Reshaping an antibody Fv against a bacterial cytoplasmic protein

A loop that mixes tyrosines, a lysine and exposed backbone, beside a helical stretch carrying a tryptophan, sets a binder two tasks: covering nonpolar surface and finding partners for the polar groups it buries. The target, a bacterial cytoplasmic protein, presents such a site to an antibody Fv. All structures and binding effects here are inferred by computation, and none is measured.

Target sequence: MEDLVPDPRYLLRLAKTTMPYGKYLGTLLVDLPEPYLVWMRQKGFPAGELGAMLQCIYEVKVNGLEYLFDPLRRR

Starting Fv: VH: QVQLPESGPRLVKPSETLSLTCSVSGESISSSNDIWTWIRQHPGKGLEWIGNIQYNGRTHYSPSLKTRLTISIDTSKNQFYLRLNSATAADTAVYYCARRHTPDDDPGGEATYMDVWGQGTTVTVSS VL: DIVMTQSPLSLPVTPGEPASISCRSSQSLQYSEDLLYLDWYLQKPGQSPQLLIYLASKRASGVPDRFSGSGSGTYFTLKISRVEAEDVGVYYCMQNRKLPLTFGQGTKVEIK

Co-folded model of the target and the binder:
Amino acid sequence: MEDLVPDPRYLLRLAKTTMPYGKYLGTLLVDLPEPYLVWMRQKGFPAGELGAMLQCIYEVKVNGLEYLFDPLRRR
Amino acid sequence: QVQLPESGPRLVKPSETLSLTCSVSGESISSSNDIWTWIRQHPGKGLEWIGNIQYNGRTHYSPSLKTRLTISIDTSKNQFYLRLNSATAADTAVYYCARRHTPDDDPGGEATYMDVWGQGTTVTVSS
Amino acid sequence: DIVMTQSPLSLPVTPGEPASISCRSSQSLQYSEDLLYLDWYLQKPGQSPQLLIYLASKRASGVPDRFSGSGSGTYFTLKISRVEAEDVGVYYCMQNRKLPLTFGQGTKVEIK
């Protein structure tokens, strides 16, 4: 249960981070289309912190936990 | 073969709204691999990115134009649009629409480039 | 915003000779070893821009192999190994590392 609710500071960081390159340059990670995240998961997420954030976003979306970001998006 | 003709009034009076249409043919505008883009070229100057829109309506705008700028899309007409409010002489330019496309061998979209451009339409903002 | 500076701004050429255009950026365009977010476009007289090079060094479909791109970080070069008359026009570098997307001022290539 607690493993599915990240540190609030990390949640805020996830909610403010934008894709740093490619066709989604400038799009918030939380706003990436789920089919795109599914594709990335199948091919392997990028190395490093970006990959860890994308994997977290993927898990949030597929487990129906997007509501965790709702209060943070209004910021 | 993908084509992106621009259309709209060629003369706009100061303070009025500059409105342009890009009609996409040869491809559905609903493609998730493409980003529909407006770019302009001022007389005797270089190219300036205005903004872009994706099929789902998500936009990004140049900060210098953002307060006056609306880009919109109509997937049923296979068209996307530029509206620039409160036009001034500084908005006189050739306006291009362009497709920001992902290479066929990069479905993850790590690279994008503008591989198809419209022919351009000249808009003059003058009394 | 990332400022893109091209050199030279005007490049008179003799057909059959090599040509080289440089582009500098105010910030690194390199996301990783292989991701160099610099494109080159050519605008021939009376035409819309056309893509030549993406990711600093990759030629777009249909672009002759006399065009090559190189560079890293903040400095990039477009080379034409043997200029042909059809190569005249204005060459632009563009960065897509950060929004807003920005272009160089252009390099006008013309026959001497």

Residues are numbered sequentially along each chain, without an antibody numbering scheme. Each variant is built on and compared with the parent sequence, the best design so far.

1. Heavy-chain E110→K and Y113→F alter CDR-H3, where E110 lies against target Y21 and Y113 has no lasting target contact. The variant is predicted to bind much more tightly and becomes the parent sequence. K110 still meets Y21, but the pose shifts. Heavy-chain I35 reaches target Y24 and heavy-chain Q54 hydrogen-bonds to target T27. Heavy-chain N33 now bonds to target K23 through its backbone, while heavy-chain G109 loses its bond there. The reseating may explain the gain, though neither swap is isolated.

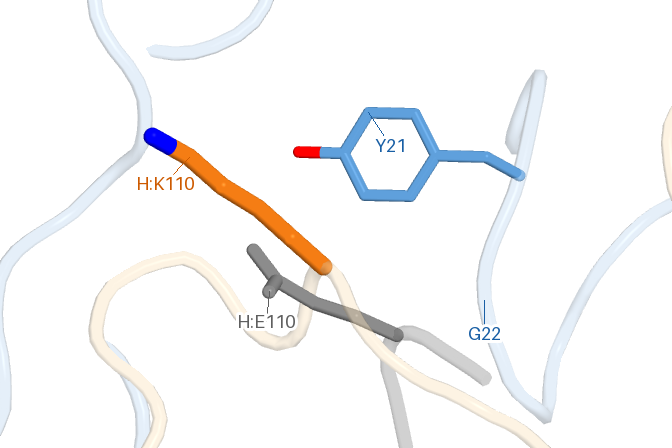
Heavy-chain E110→K beside target Y21 and G22, with the old side chain gray, the new one orange and target residues blue. Each close-up shows one of several predicted models, with close polar atoms joined by dashes; only those that persist from model to model count as bonds in the text.

2. Light-chain Y31→F changes a ring resting on target P20 and Y21, and light-chain K98→Y a residue grazing target L25. The predicted loss is large. Both positions keep their contacts, which leaves the result largely unexplained, although heavy-chain R58 now approaches target R73 and may be repelled.

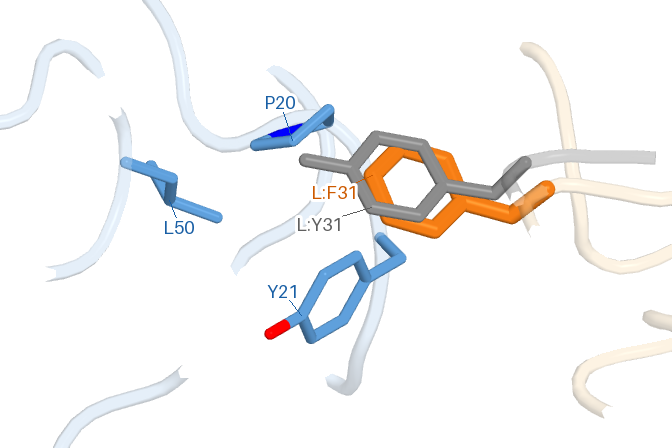
Light-chain Y31→F with target P20, Y21 and L50.

3. Heavy-chain T112→V, against target G22 and K23, accompanies light-chain S32→E, at a position without steady target contact. Predicted affinity is higher, and both swaps join the parent sequence. Their own contacts are unchanged, but heavy-chain D104 gains a hydrogen bond to target W39 and a salt bridge to target K43. Valine replaces threonine's hydroxyl with a methyl, which may suit lysine's hydrocarbon stem and settle CDR-H3, but E32 could also contribute.

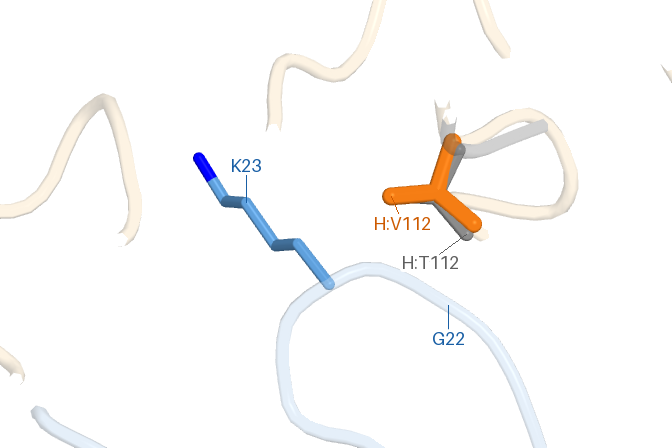
Heavy-chain T112→V with target G22 and K23.

4. Heavy-chain G108→F replaces a glycine whose backbone hydrogen-bonds to target Y21 and G44, while light-chain Y31→S removes the ring on target P20 and Y21. The pair is predicted to destabilize the complex greatly. No reliable pose emerges, so crowding by phenylalanine and lost aromatic packing are only possible causes.

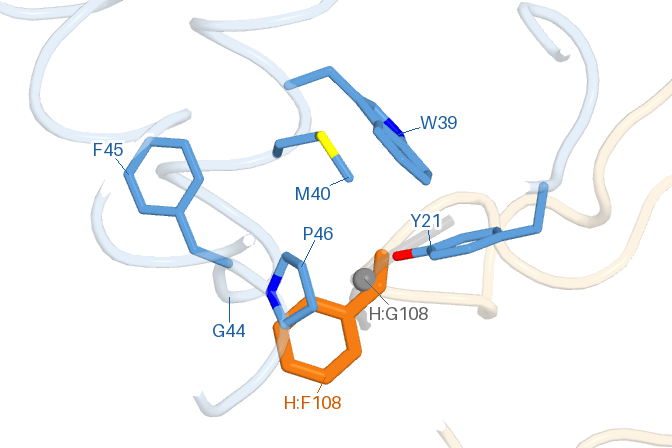
Heavy-chain G108→F, laid onto the parent's pose, with target Y21, W39 and G44.

5. Heavy-chain S32→N alters a residue touching target P33 and bonding through its backbone to target Y24. Heavy-chain R100→H alters one bonded to the backbone of target G22. Predicted affinity is much lower. N32 adds a backbone bond to target K23 but leaves P33, H100 only brushes K23, and heavy-chain D104 loses its side-chain links. Histidine is probably too short to stand in for arginine.

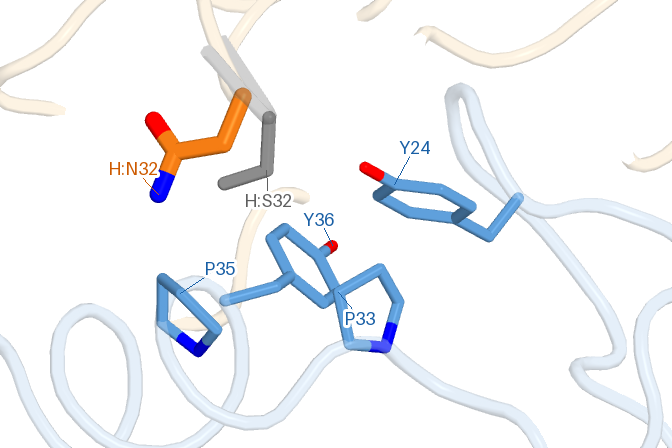
Heavy-chain S32→N with target Y24, P33, P35 and Y36.

6. Heavy-chain I35→W enlarges a residue on target K23 and Y24, and light-chain R97→K changes a hydrogen-bond donor to the backbone of target P20. This variant is predicted to bind more weakly. K97 loses that bond. W35 bonds to the K23 backbone, but the pose moves and heavy-chain Q54 leaves target Y24 and T27. New contacts elsewhere apparently fail to compensate.

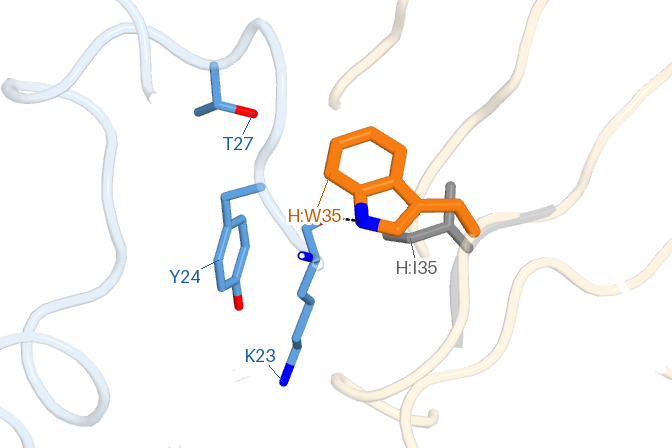
Heavy-chain I35→W with target K23, Y24 and T27, the parent laid onto the new pose.

7. Light-chain Y31→I replaces the ring on target P20 and Y21, and light-chain L101→Y enlarges a residue at the edge of target L25. A large predicted loss follows. Y101 settles against L25, but I31 leaves P20, and the hydrogen bonds from light-chain R97 to P20 and heavy-chain G108 to Y21 disappear. Tyrosine may help organize this corner.

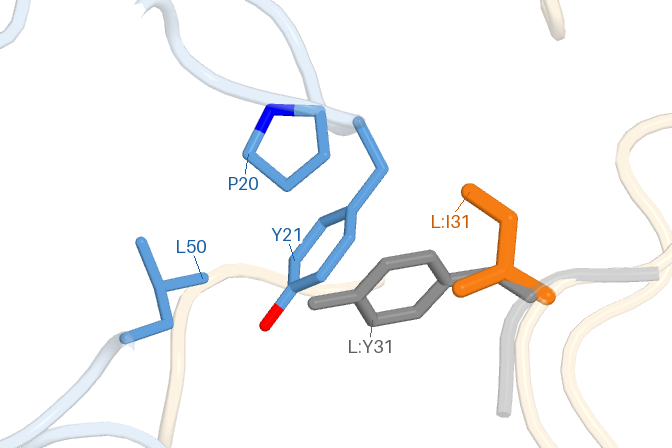
Light-chain Y31→I with target P20, Y21 and L50.

8. Heavy-chain T102→D puts a charge where threonine touches target K23 and W39, and heavy-chain P107→A replaces a proline skimming target K43 and G44. Binding is predicted to be much weaker. D102 keeps only K23, without a salt bridge, and heavy-chain D104 loses its bridge to K43. A poorly accommodated charge or a looser loop could be responsible.

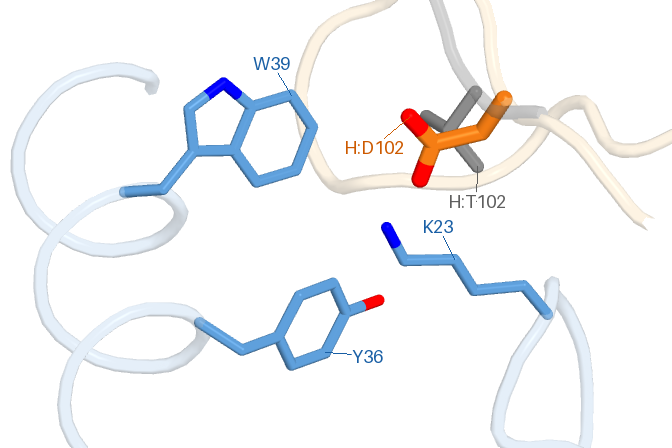
Heavy-chain T102→D with target K23, Y36 and W39.

9. Heavy-chain T102→G removes the side chain on target K23 and W39, while heavy-chain G108→D adds one where the backbone bonds to target Y21 and G44. Predicted affinity falls sharply. G102 makes no lasting contact, D108 loses both bonds, and heavy-chain D104 releases target W39 and K43. Together the swaps seem to unseat CDR-H3.

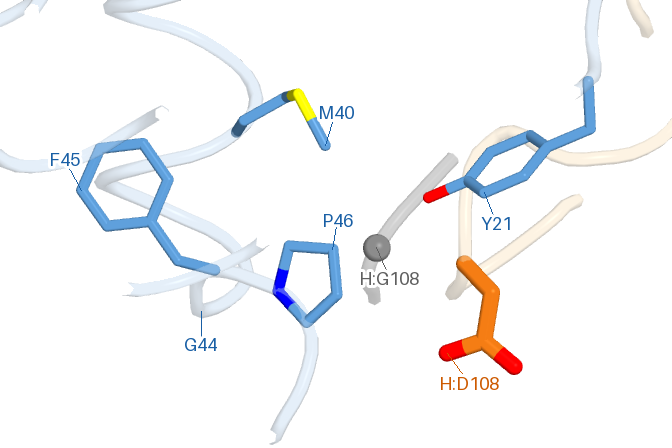
Heavy-chain G108→D with target Y21, M40, G44, F45 and P46.

10. Heavy-chain I35→L, on target K23 and Y24, comes with heavy-chain P103→V, in marginal contact with target W39. Predicted affinity is essentially unchanged, and the parent sequence stays. Both positions keep their contacts. Heavy-chain D34 gains a salt bridge to K23 while heavy-chain D104 loses a bond to W39, among other exchanges that may cancel out.

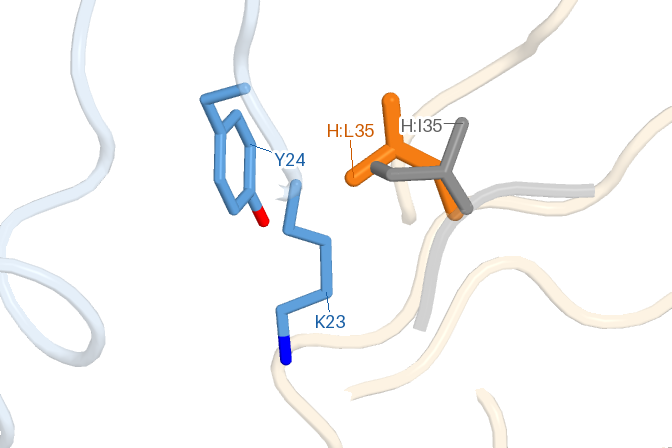
Heavy-chain I35→L with target K23 and Y24.

11. Heavy-chain Q54→R changes a residue that lies on target Y24 and bonds to target T27. Heavy-chain R100→N shortens the donor to the backbone of target G22. The result is a large predicted loss. R54 trades T27 for the backbone of target K23, and N100 loses steady contact. As with histidine, insufficient reach at position 100 is a plausible cause.

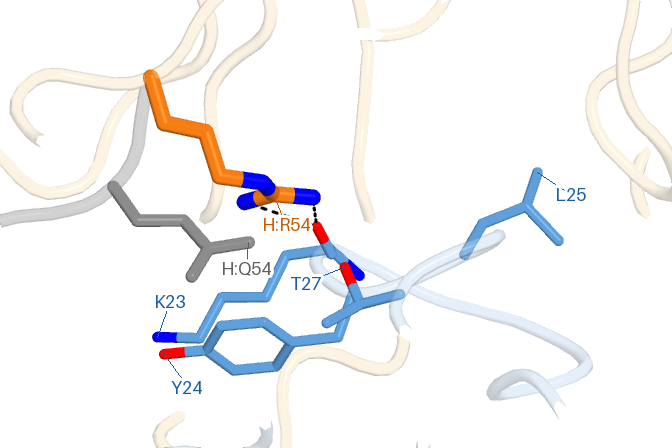
Heavy-chain Q54→R with target K23, Y24, L25 and T27.

12. Heavy-chain I35→R brings a charge to the contact with target K23 and Y24, and light-chain L99→F enlarges the residue on target L25. The swaps are predicted to destabilize the complex strongly. F99 retains L25, while R35 bonds to the K23 backbone but leaves Y24. The pose shifts and heavy-chain Q54 disengages, as in the tryptophan variant, suggesting limited room at position 35.

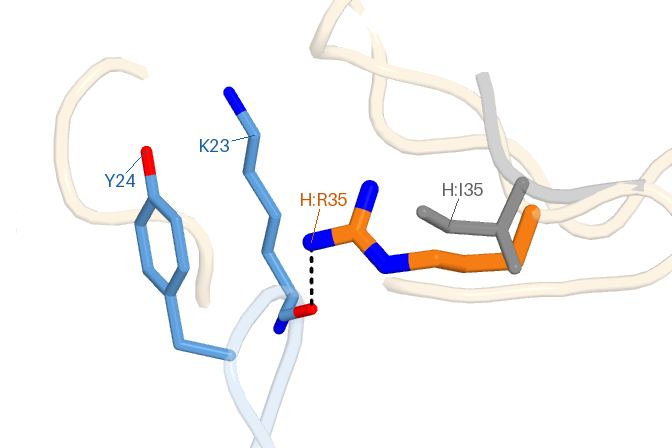
Heavy-chain I35→R with target K23 and Y24, the parent laid onto the new pose.

13. Heavy-chain T102→Y places a ring at the contact with target K23 and W39, and heavy-chain D106→E lengthens a residue that just reaches W39. Predicted affinity is far lower. The complex cannot be modelled with confidence, though tyrosine may simply be too bulky here.

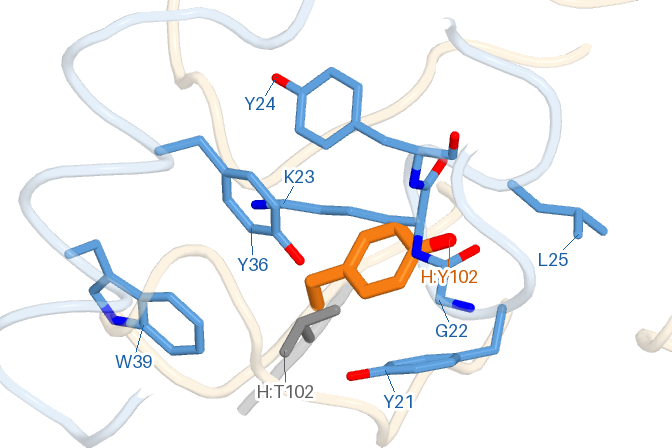
Heavy-chain T102→Y, laid onto the parent's pose, with target K23, Y36 and W39.

14. Heavy-chain G108→A adds a methyl to the glycine bonded to target Y21 and G44, and light-chain Y37→F removes a hydroxyl from a ring on Y21. The variant is predicted to bind much more weakly. F37 keeps its packing, but A108 loses both bonds and heavy-chain T102 loses its packing. The loop may need glycine's small size or unusual backbone angles.

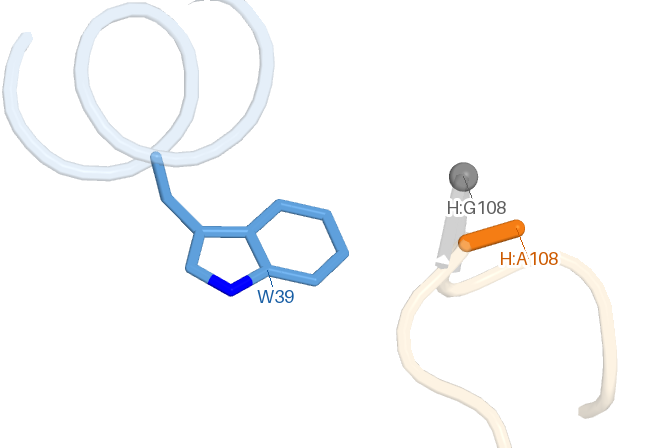
Heavy-chain G108→A with target W39, the parent laid onto the new pose.

15. Light-chain Y37→L, on target Y21, is paired with light-chain R97→Y, at the bond to the backbone of target P20. There is a predicted loss. L37 still meets Y21, but the P20 bond disappears, as does the bond from heavy-chain G108 to Y21. Like lysine, tyrosine seems unable to reproduce arginine's hydrogen-bonding geometry.

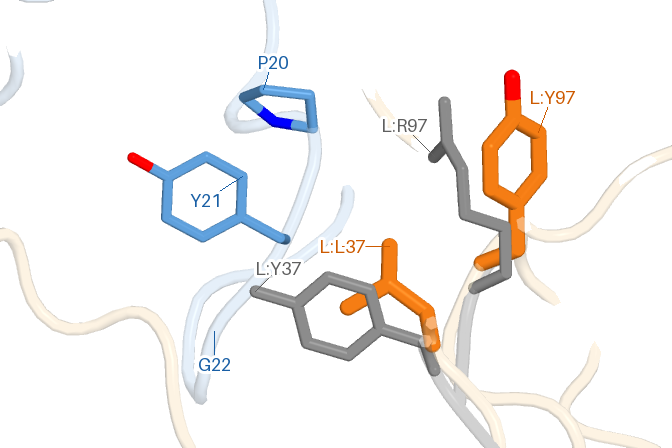
Light-chain Y37→L and R97→Y with target P20, Y21 and G22.

16. Heavy-chain R58→H replaces the salt-bridge partner of target D31, alongside light-chain L99→F on target L25. Predicted affinity is lower. F99 keeps its contact, whereas H58 has no lasting one, so the missing salt bridge is the likelier cause.

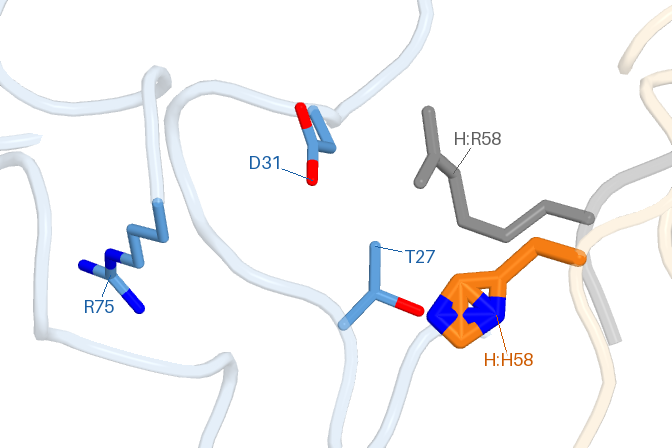
Heavy-chain R58→H with target T27, D31 and R75.

The best design is variant 3, which carries heavy-chain E110→K, T112→V and Y113→F with light-chain S32→E. It has a confidently modelled interface and is predicted to bind much more tightly than the starting Fv.

Final Fv: VH: QVQLPESGPRLVKPSETLSLTCSVSGESISSSNDIWTWIRQHPGKGLEWIGNIQYNGRTHYSPSLKTRLTISIDTSKNQFYLRLNSATAADTAVYYCARRHTPDDDPGGKAVFMDVWGQGTTVTVSS VL: DIVMTQSPLSLPVTPGEPASISCRSSQSLQYEEDLLYLDWYLQKPGQSPQLLIYLASKRASGVPDRFSGSGSGTYFTLKISRVEAEDVGVYYCMQNRKLPLTFGQGTKVEIK

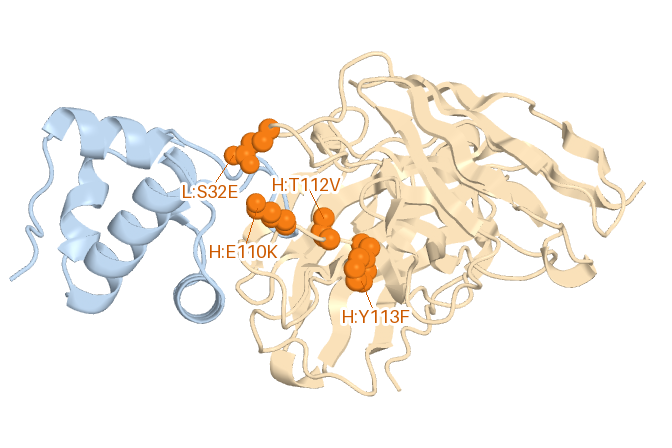
The final complex, with the target pale blue, the Fv pale orange and side chains that differ from the start as orange spheres.

The predictions favor a binder that hydrogen-bonds to the target loop's backbone while covering its side chains. Because swaps come in pairs, preferences at single positions are inferences. Arginine suits light-chain 97 and heavy-chain 100, which reach the backbone of target P20 and G22, and heavy-chain 58, which pairs with target D31. Light-chain Y31 and Y37 cover target Y21, and light-chain L99 covers target L25. A medium aliphatic residue, isoleucine or leucine, fits heavy-chain 35 against target K23 and Y24, with heavy-chain Q54 spanning target Y24 and T27.

In heavy-chain CDR-H3, the predictions favor K110, V112 and F113 as a set, a compact threonine at 102, glycine at 108, and D104 engaged with target W39 and K43. They argue against adding a side chain at heavy-chain 108, adding bulk at heavy-chain 35, or replacing heavy-chain T102, light-chain Y31 or the three arginines. A new contact offers no expected advantage when it displaces these existing ones.